The surface covered by the binder was a mostly helical patch, with a few adjoining loop residues, on a putative signal transduction protein with CBS domains from Vulcanisaeta. A 75-residue minibinder lay against it with its first and third helices.

Target sequence: MSITVDKVIKREPLVINENATIKEAINIMSRENVGLLVIVNNAGKPIGVISERDIIRALARGKDLNAKVTEVGTVGKLVTISPRDSIYKAALLMNDHKIRHLVVMDNDKLRGVISIRDIISEERVVSRLAELAEAKPSEAEAVGAD

Starting binder sequence: SFLKTLKITAFFMIRLIKLFYREQGEEWEAAEEELNAVFDEDDEDEDEEMKRIKRRIKKLAKLLKKLQKKIAAAQ

Predicted complex (target, then binder):
């Protein structure tokens, strides 16, 4: 597989401070028409993510709009990936850590967030995999599978 | 080897499908059966094993294309 993470990043990441409330997260998500934000600490370092799904579940469980994003989102040991890593590694990390999103870091710079939907939506992913099934041994080696 | 490449490809496709169902709060029950179908090292000769794995990959690709269309339609 030669498809790398940078090929599936669709948009610039939006951030929210760790001290922000879910009301503030909702306002950003609504205004910017996005379903996920990267939680950053005061130094600007990514420490987690918060999604519309996280917020809906929190409200259903009785949290109010003043709850902090860190109480509602996924915070702690952030799982990151490089834009040069393969989408195969991305899928493995999502599975092994039981997470729905990966934060994409190029060294110390936040590049984006990817999900399994982003990987599957990329037209080249499915067509490339299907091509390997039809290839002959010498053609598969030239295509650079893995 | 080409057979190893096919097995890795099938494994990746199975994992993508499994992750998609988990995102929806579901469990893809066929995942273990598909893994067994790819990685069982029965006493087939290499040509028969390759044909079997290619058939599994075609099935998985068709399912992945359906998922891809489903995602596009939700946009």
């Amino acid at each position: 597989m030669s498809i790398t993470v940078d090929k599936v990043i669709k948009r610039e990441p939006l951030v929210i401070n760790e001290n922000a409330t879910i009301k503030e997260a909702i306002n950003i998500m609504s205004r910017e028409n996005v379903g996920l934000l990267v939680i950053v600490n005061n130094a600007g370092k990514p420490i987690g993510v918060i999604s519309e799904r996280d917020i809906i579940r929190a409200l259903a469980r009785g949290k109010d709009l003043n709850a902090k994003v860190t109480e509602v989102g996924t915070v702690g040991k952030l799982v990151t990936i490089s834009p040069r890593d393969s989408i195969y590694k991305a899928a493995l990390l999502m599975n092994d850590h039981k997470i729905r999103h990966l934060v994409v870091m190029d060294n110390d710079k936040l590049r984006g967030v990817i999900s399994i939907r982003d990987i599957i939506s990329e037209e080249r992913v499915v067509s490339r995999l299907a091509e390997l099934a039809e290839a002959k041994p010498s053609e598969a080696e030239a295509v650079g599978a893995d | 080897s080409f057979l190893k490449t096919l097995k890795i490809t099938a494994f990746f496709m199975i994992r993508l499908i499994k992750l998609f169902y988990r995102e929806q709060g579901e469990e893809w029950e066929a995942a273990e059966e598909e893994l067994n179908a790819v990685f069982d090292e029965d006493d087939e000769d290499e040509d028969e094993e390759m044909k079997r794995i290619k058939r599994r990959i075609k099935k998985l690709a068709k399912l992945l294309k359906k998922l891809q269309k489903k995602i596009a339609a939700a946009q």

All structures and effects described here were predicted computationally, and none was checked by experiment. Each variant was built from the best design so far, the incumbent, and compared with it. Below, residues numbered up to 75 are the binder's, and higher numbers are the target's.

The L6E and I71V mutant was expected to bind far less avidly than the starting design. Binder Leu6, in helix 1, had grazed target Leu132 and Ala133, while Ile71, in helix 3, had rested on Arg117 and Ile120. The variant could not be placed reliably and was dropped. Either a charge beside nonpolar residues or a shorter side chain at 71 may have been responsible.

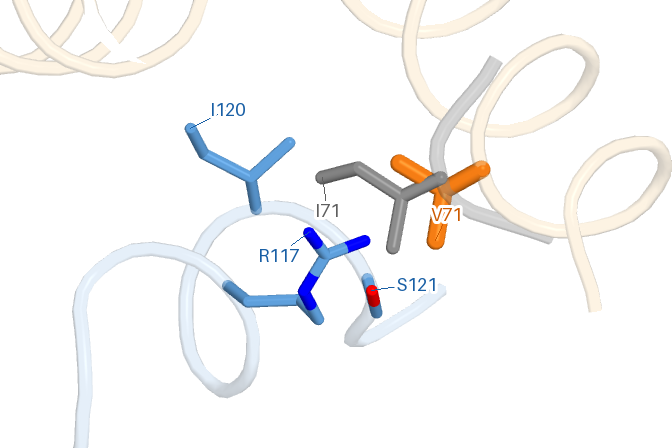
I71V beside target Arg117, Ile120 and Ser121, with the old side chain gray, the new one orange and target residues blue. In every panel, a dashed line is a polar contact in that particular model; a bond that most other predictions lack is treated as absent in the text.

F12P with I71L made the binder bind no differently, by prediction, and was not kept. In helix 1, Phe12 had lain against target Tyr88, whereas proline met Leu92. Leu71 held Arg117 but lost Ile120. Proline usually strains a helix, though new contacts from binder Thr9 and Met13 to Tyr88 may have compensated.

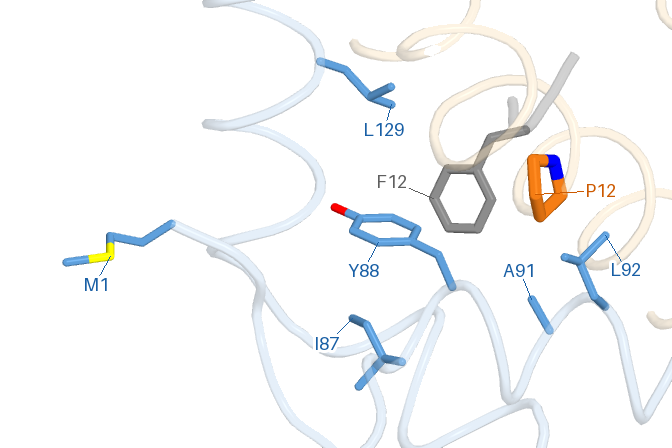
F12P with target Ile87, Tyr88, Ala91 and Leu92.

Under M13W and A72K, predicted binding was better. Binder Met13, in helix 1, had reached only target Leu129, while tryptophan spanned Ile87, Ile119, Val125 and Leu129. Position 72, in helix 3, made no lasting contact before or after. The broad indole ring covering a hydrophobic patch was thus the likelier cause, although neither substitution was tried alone. Both were carried forward.

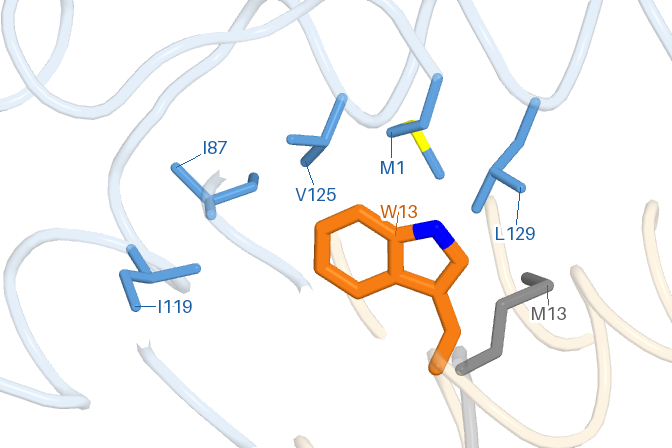
M13W with target Ile87, Ile119, Val125 and Leu129.

L6M with A61L greatly weakened modelled binding, and the incumbent stayed. Binder Leu6 had packed against target Leu132, and Ala61, in helix 3, against Leu129. No dependable complex emerged for the variant. Both substitutions preserved hydrophobic character, so the difficulty may have been one of shape.

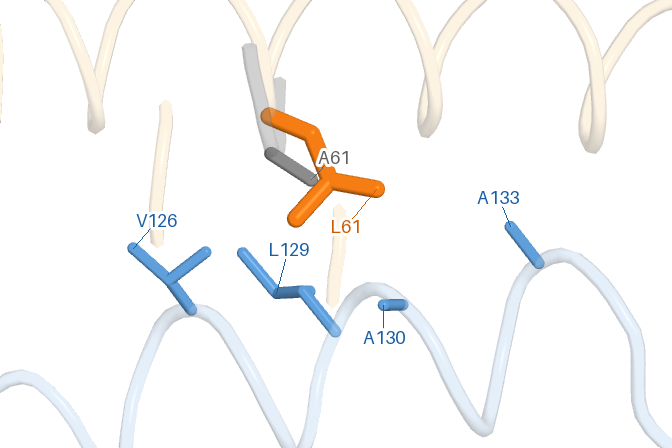
A61L with target Val126, Leu129, Ala130 and Ala133.

The R15N and L16W mutant was predicted to bind much less avidly than the incumbent. In helix 1, Arg15 had hydrogen-bonded to target Asn95, and Leu16 had sat among Ala91, Ile116 and Ile120. Tryptophan was plausibly too large for that space, but the variant's position was too uncertain to show it.

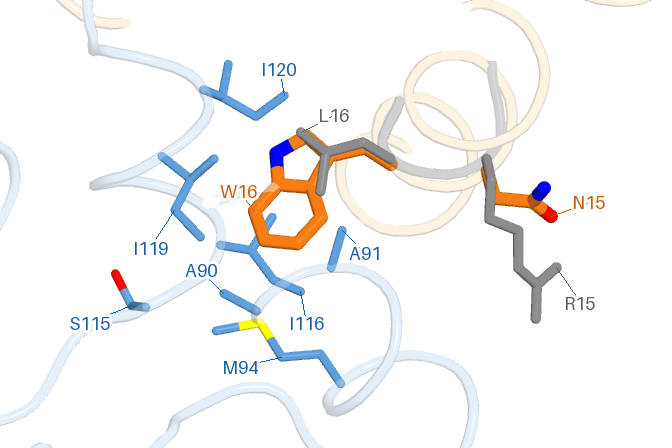
L16W and R15N with target Ala91, Met94, Ile116 and Ile120.

R15T and I71A made the binder bind far worse in the model, with no trustworthy placement. Threonine probably could not reach target Asn95 as arginine had, and alanine offered little to replace the packing of Ile71 on Arg117. The two effects could not be separated.

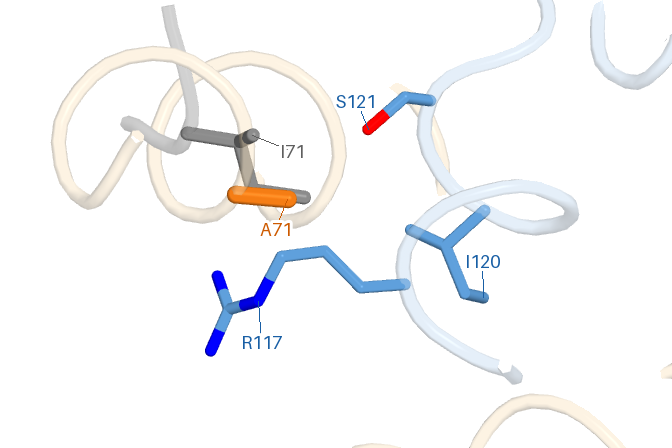
I71A with target Arg117, Ile120 and Ser121.

Under F12L and R15L, computed binding was better, and this variant became the incumbent. Binder Leu12 stayed on target Tyr88, and Leu15 packed against Asn95 in place of arginine's hydrogen bond. That bond was apparently dispensable. Leucine suits a helix and has less flexibility to lose than arginine, which may have helped, but the credit belonged to the pair.

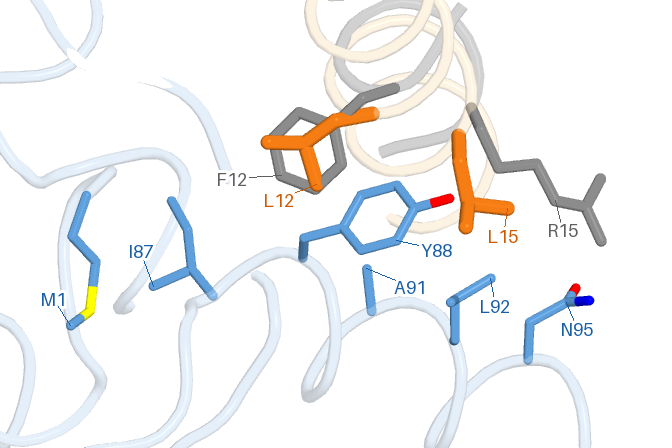
F12L and R15L with target Tyr88, Ala91, Leu92 and Asn95.

F11E with Q68L sharply weakened predicted binding and left the binder without a reliable pose. Phe11, in helix 1, had made no steady contact, but Gln68, in helix 3, had hydrogen-bonded to the backbone of target Ile120 and Glu122. A leucine side chain cannot form those bonds, which made Q68L the stronger suspect.

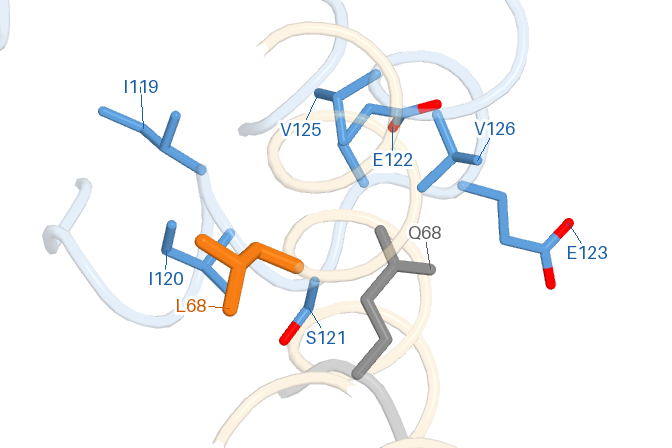
Q68L, overlaid on the earlier design's pose, with target Ile120, Ser121 and Glu122.

The L12F and Q68L mutant was expected to bind far less avidly than the incumbent. Binder Phe12 reached target Ile87 and Ala91 as well as Tyr88, while Leu68 lost glutamine's backbone hydrogen bonds and found no stable partner. Wider packing in helix 1 seemingly could not make up for the missing polar anchor in helix 3.

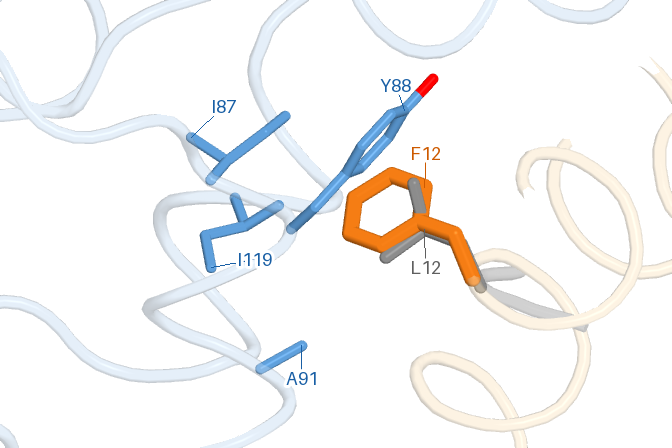
L12F with target Ile87, Tyr88, Ala91 and Ile119.

L12F and L16V made the binder bind better, by prediction, and both were carried forward. Phe12 added target Leu92 to its Tyr88 contact. Val16 kept Ile116 and Ile119 and exchanged Ala91 for Ile120, while binder Glu23 gained a salt bridge to Arg117. The smaller valine may have let helix 1 settle more comfortably. Because L12F was shared with the previous variant, this result also pointed to Q68L as the cause of that loss.

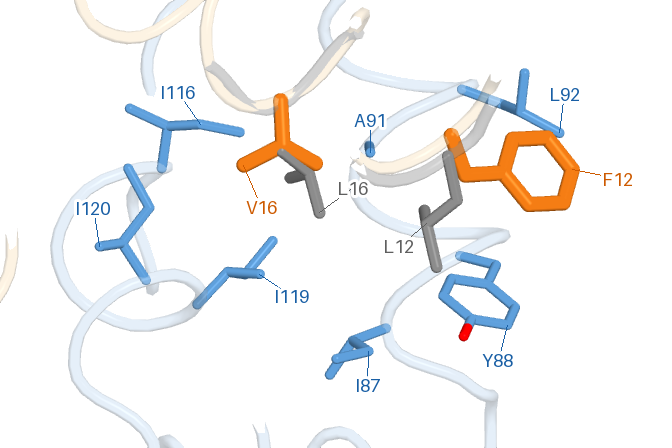
L16V and L12F with target Tyr88, Leu92, Ile116, Ile119 and Ile120.

Under L6I and E23P, modelled binding was far worse, and no credible complex was found. Binder Leu6 had touched target Leu132, and Glu23 had paired with Arg117. Proline removed the charge needed for that salt bridge and may have distorted helix 1, although the branching of isoleucine at 6 could also have mattered.

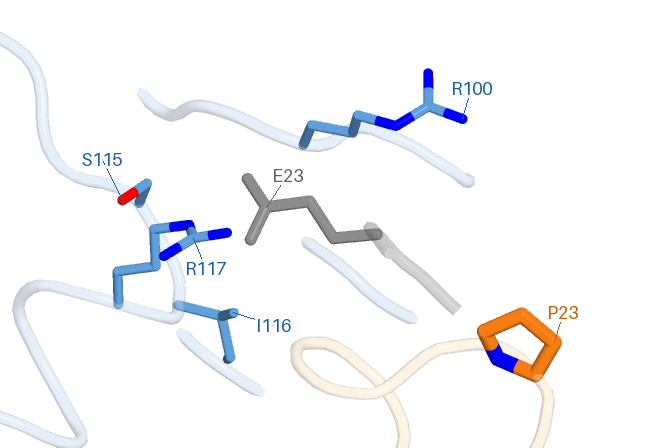
E23P, overlaid on the earlier design's pose, with target Arg100, Ile116 and Arg117.

W13Y with Q24W greatly weakened computed binding. Binder Trp13 had contacted target Ile87, Tyr88, Ile119, Val125 and Leu129 and hydrogen-bonded to Tyr88, whereas tyrosine retained only Leu129. Position 24, further along helix 1, merely brushed Arg117 in either form, but binder Phe20 and Glu23 stopped packing on that arginine. Losses at both sites may have contributed.

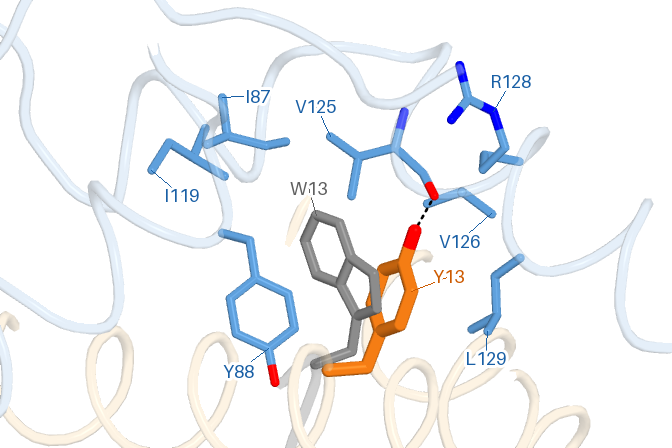
W13Y with target Ile87, Tyr88, Ile119, Val125 and Leu129.

The W13M and F20Y mutant was predicted to bind about as well as the incumbent, which was retained. Met13 touched only target Leu129. In the same helix, Tyr20 kept Ile120 but gave up phenylalanine's contacts with Ile116 and Arg117. Binder Lys18 gained a hydrogen bond to Asn95, yet the contacts did not really explain why so much lost packing cost so little.

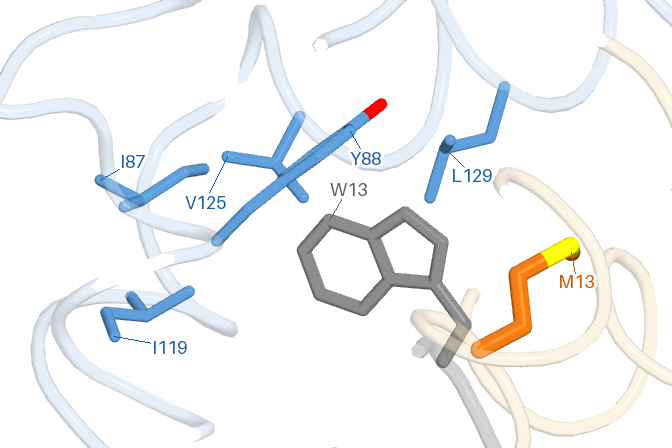
W13M with target Ile87, Tyr88, Ile119, Val125 and Leu129.

L19Y and E23D made the binder bind far worse in the model and left its placement unresolved. In helix 1, Leu19 had lain against target Asn95 and Ile116, and Glu23 against Arg117. Tyrosine may have crowded the first site, and aspartate, with the same charge on a shorter arm, may have fallen short of the arginine.

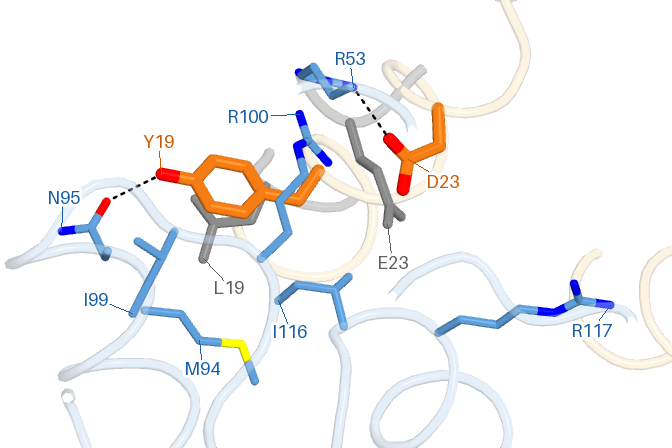
L19Y and E23D with target Met94, Asn95, Ile116 and Arg117.

Under L6F and Q68V, predicted binding was much worse, without a dependable pose. Valine could not replace the hydrogen bonds from binder Gln68 to the backbone of target Ile120 and Glu122, in keeping with the results for leucine there. A bulkier ring at position 6, beside target Leu132, was another possible cause.

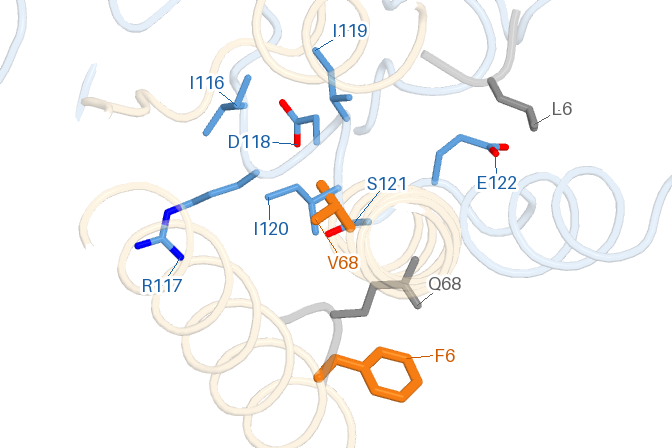
Q68V and L6F, overlaid on the earlier design's pose, with target Ile120, Ser121 and Glu122.

K54I with L67Y, both in helix 3, weakened modelled binding. Ile54 still packed on target Ala133 but lacked lysine's hydrogen bond to the Ala135 backbone. Tyr67 only skimmed Ile120, against which leucine had rested. New contacts from helix 1, including binder Leu19 on target Met94, apparently did not cover these losses.

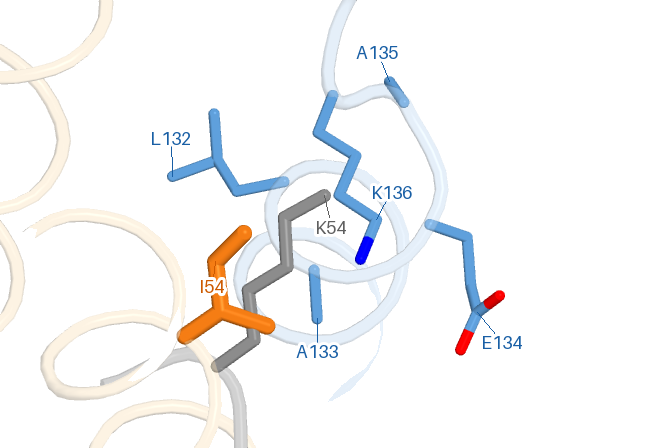
K54I with target Ala133, Glu134 and Ala135.

The M50D and Q68L mutant was expected to bind far less avidly than the incumbent, and it could not be positioned with confidence. Aspartate put a charge where binder Met50, in helix 3, had made a nonpolar contact with target Pro137. Leucine again removed the amide that bonded to the target backbone, which might have been enough by itself.

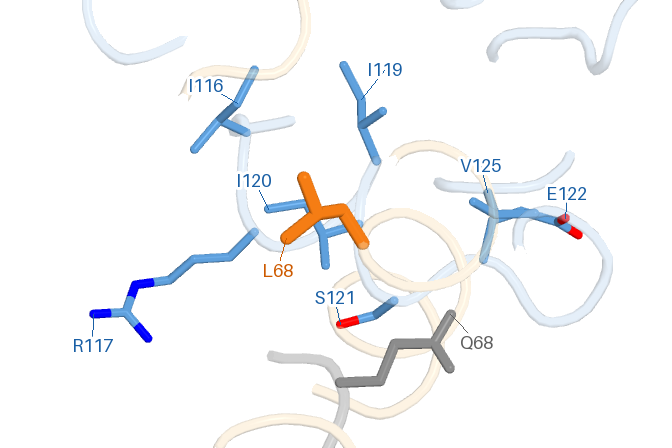
Q68L, overlaid on the earlier design's pose, with target Ile120, Glu122 and Val125.

A61M and L64S made the binder bind far worse, as computed. Met61 kept target Leu129 and added Ala130, but Ser64, a turn further along helix 3, lost leucine's packing on Ile120 and only grazed Val125, Val126 and Leu129. A small polar residue probably suited this hydrophobic surface poorly. Bulk at 61 may also have hurt, as the earlier variant with leucine there suggested.

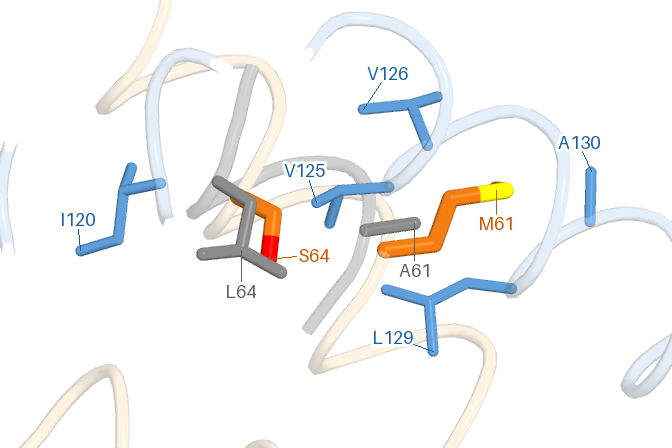
A61M and L64S with target Ile120, Val126, Leu129 and Ala130.

Under W13F and I71L, predicted binding was far worse. Phe13 kept only target Leu129, losing the rest of tryptophan's patch and its hydrogen bond to Tyr88, and binder Phe20 came away from Ile116 and Arg117. Leu71 preserved the contacts with Arg117 and Ile120 and had been tolerated earlier, so W13F was the likelier cause. Since flexible methionine had been tolerated at 13, ring shape may have mattered more than size alone.

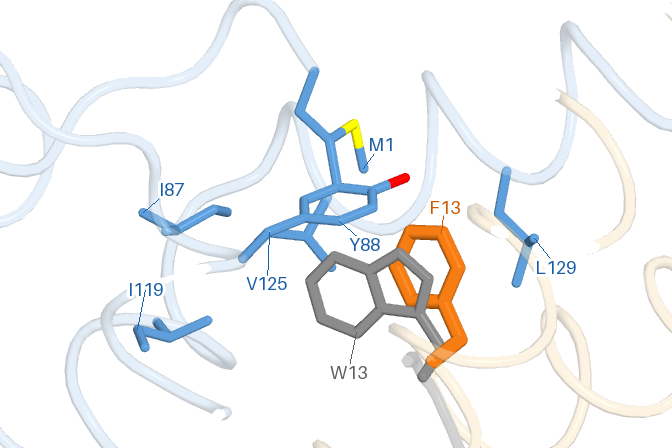
W13F with target Ile87, Tyr88, Ile119, Val125 and Leu129.

The best design overall carried M13W, R15L, L16V and A72K, with position 12 back at its original phenylalanine. It was predicted to bind far better than the start, and its interface was modelled with confidence.

Final binder sequence: SFLKTLKITAFFWILVIKLFYREQGEEWEAAEEELNAVFDEDDEDEDEEMKRIKRRIKKLAKLLKKLQKKIKAAQ

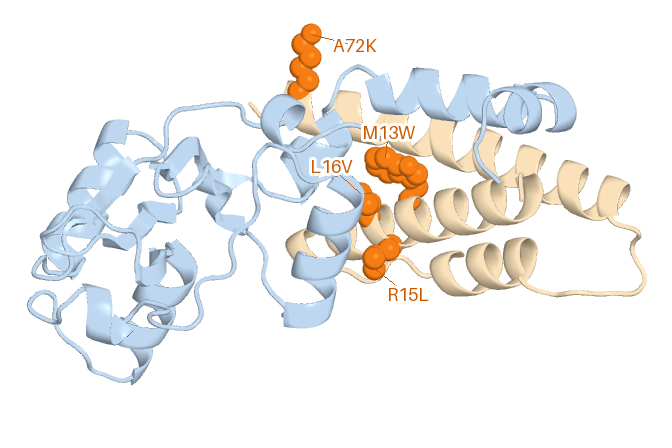
The whole final complex, with the target pale blue, the binder pale orange and side chains that differ from the start as orange spheres.

Because substitutions came in pairs, the preferences at single positions remained inferences. In binder helix 1, the predictions favored a hydrophobic face: tryptophan at 13 over target Ile87, Tyr88, Ile119, Val125 and Leu129, phenylalanine or leucine at 12 on Tyr88, leucines at 15 and 19 by Asn95, and a compact valine at 16 among Ile116, Ile119 and Ile120. Binder Leu6 on target Leu132 flanked this face on one side, with Phe20 and the salt-bridging Glu23 at target Arg117 on the other.

In binder helix 3, they favored glutamine at 68 for hydrogen bonds to the backbone of target Ile120 and Glu122, aliphatic side chains at 64, 67 and 71 around Ile120, a small alanine at 61, and lysine at 54 reaching the Ala135 backbone. They disfavored variants with a nonpolar residue at 68, phenylalanine or tyrosine at 13, aromatic bulk at 16, 19 or 67, larger residues at 61, smaller ones at 64 or 71, or any of the replacements tried for Leu6 and Glu23.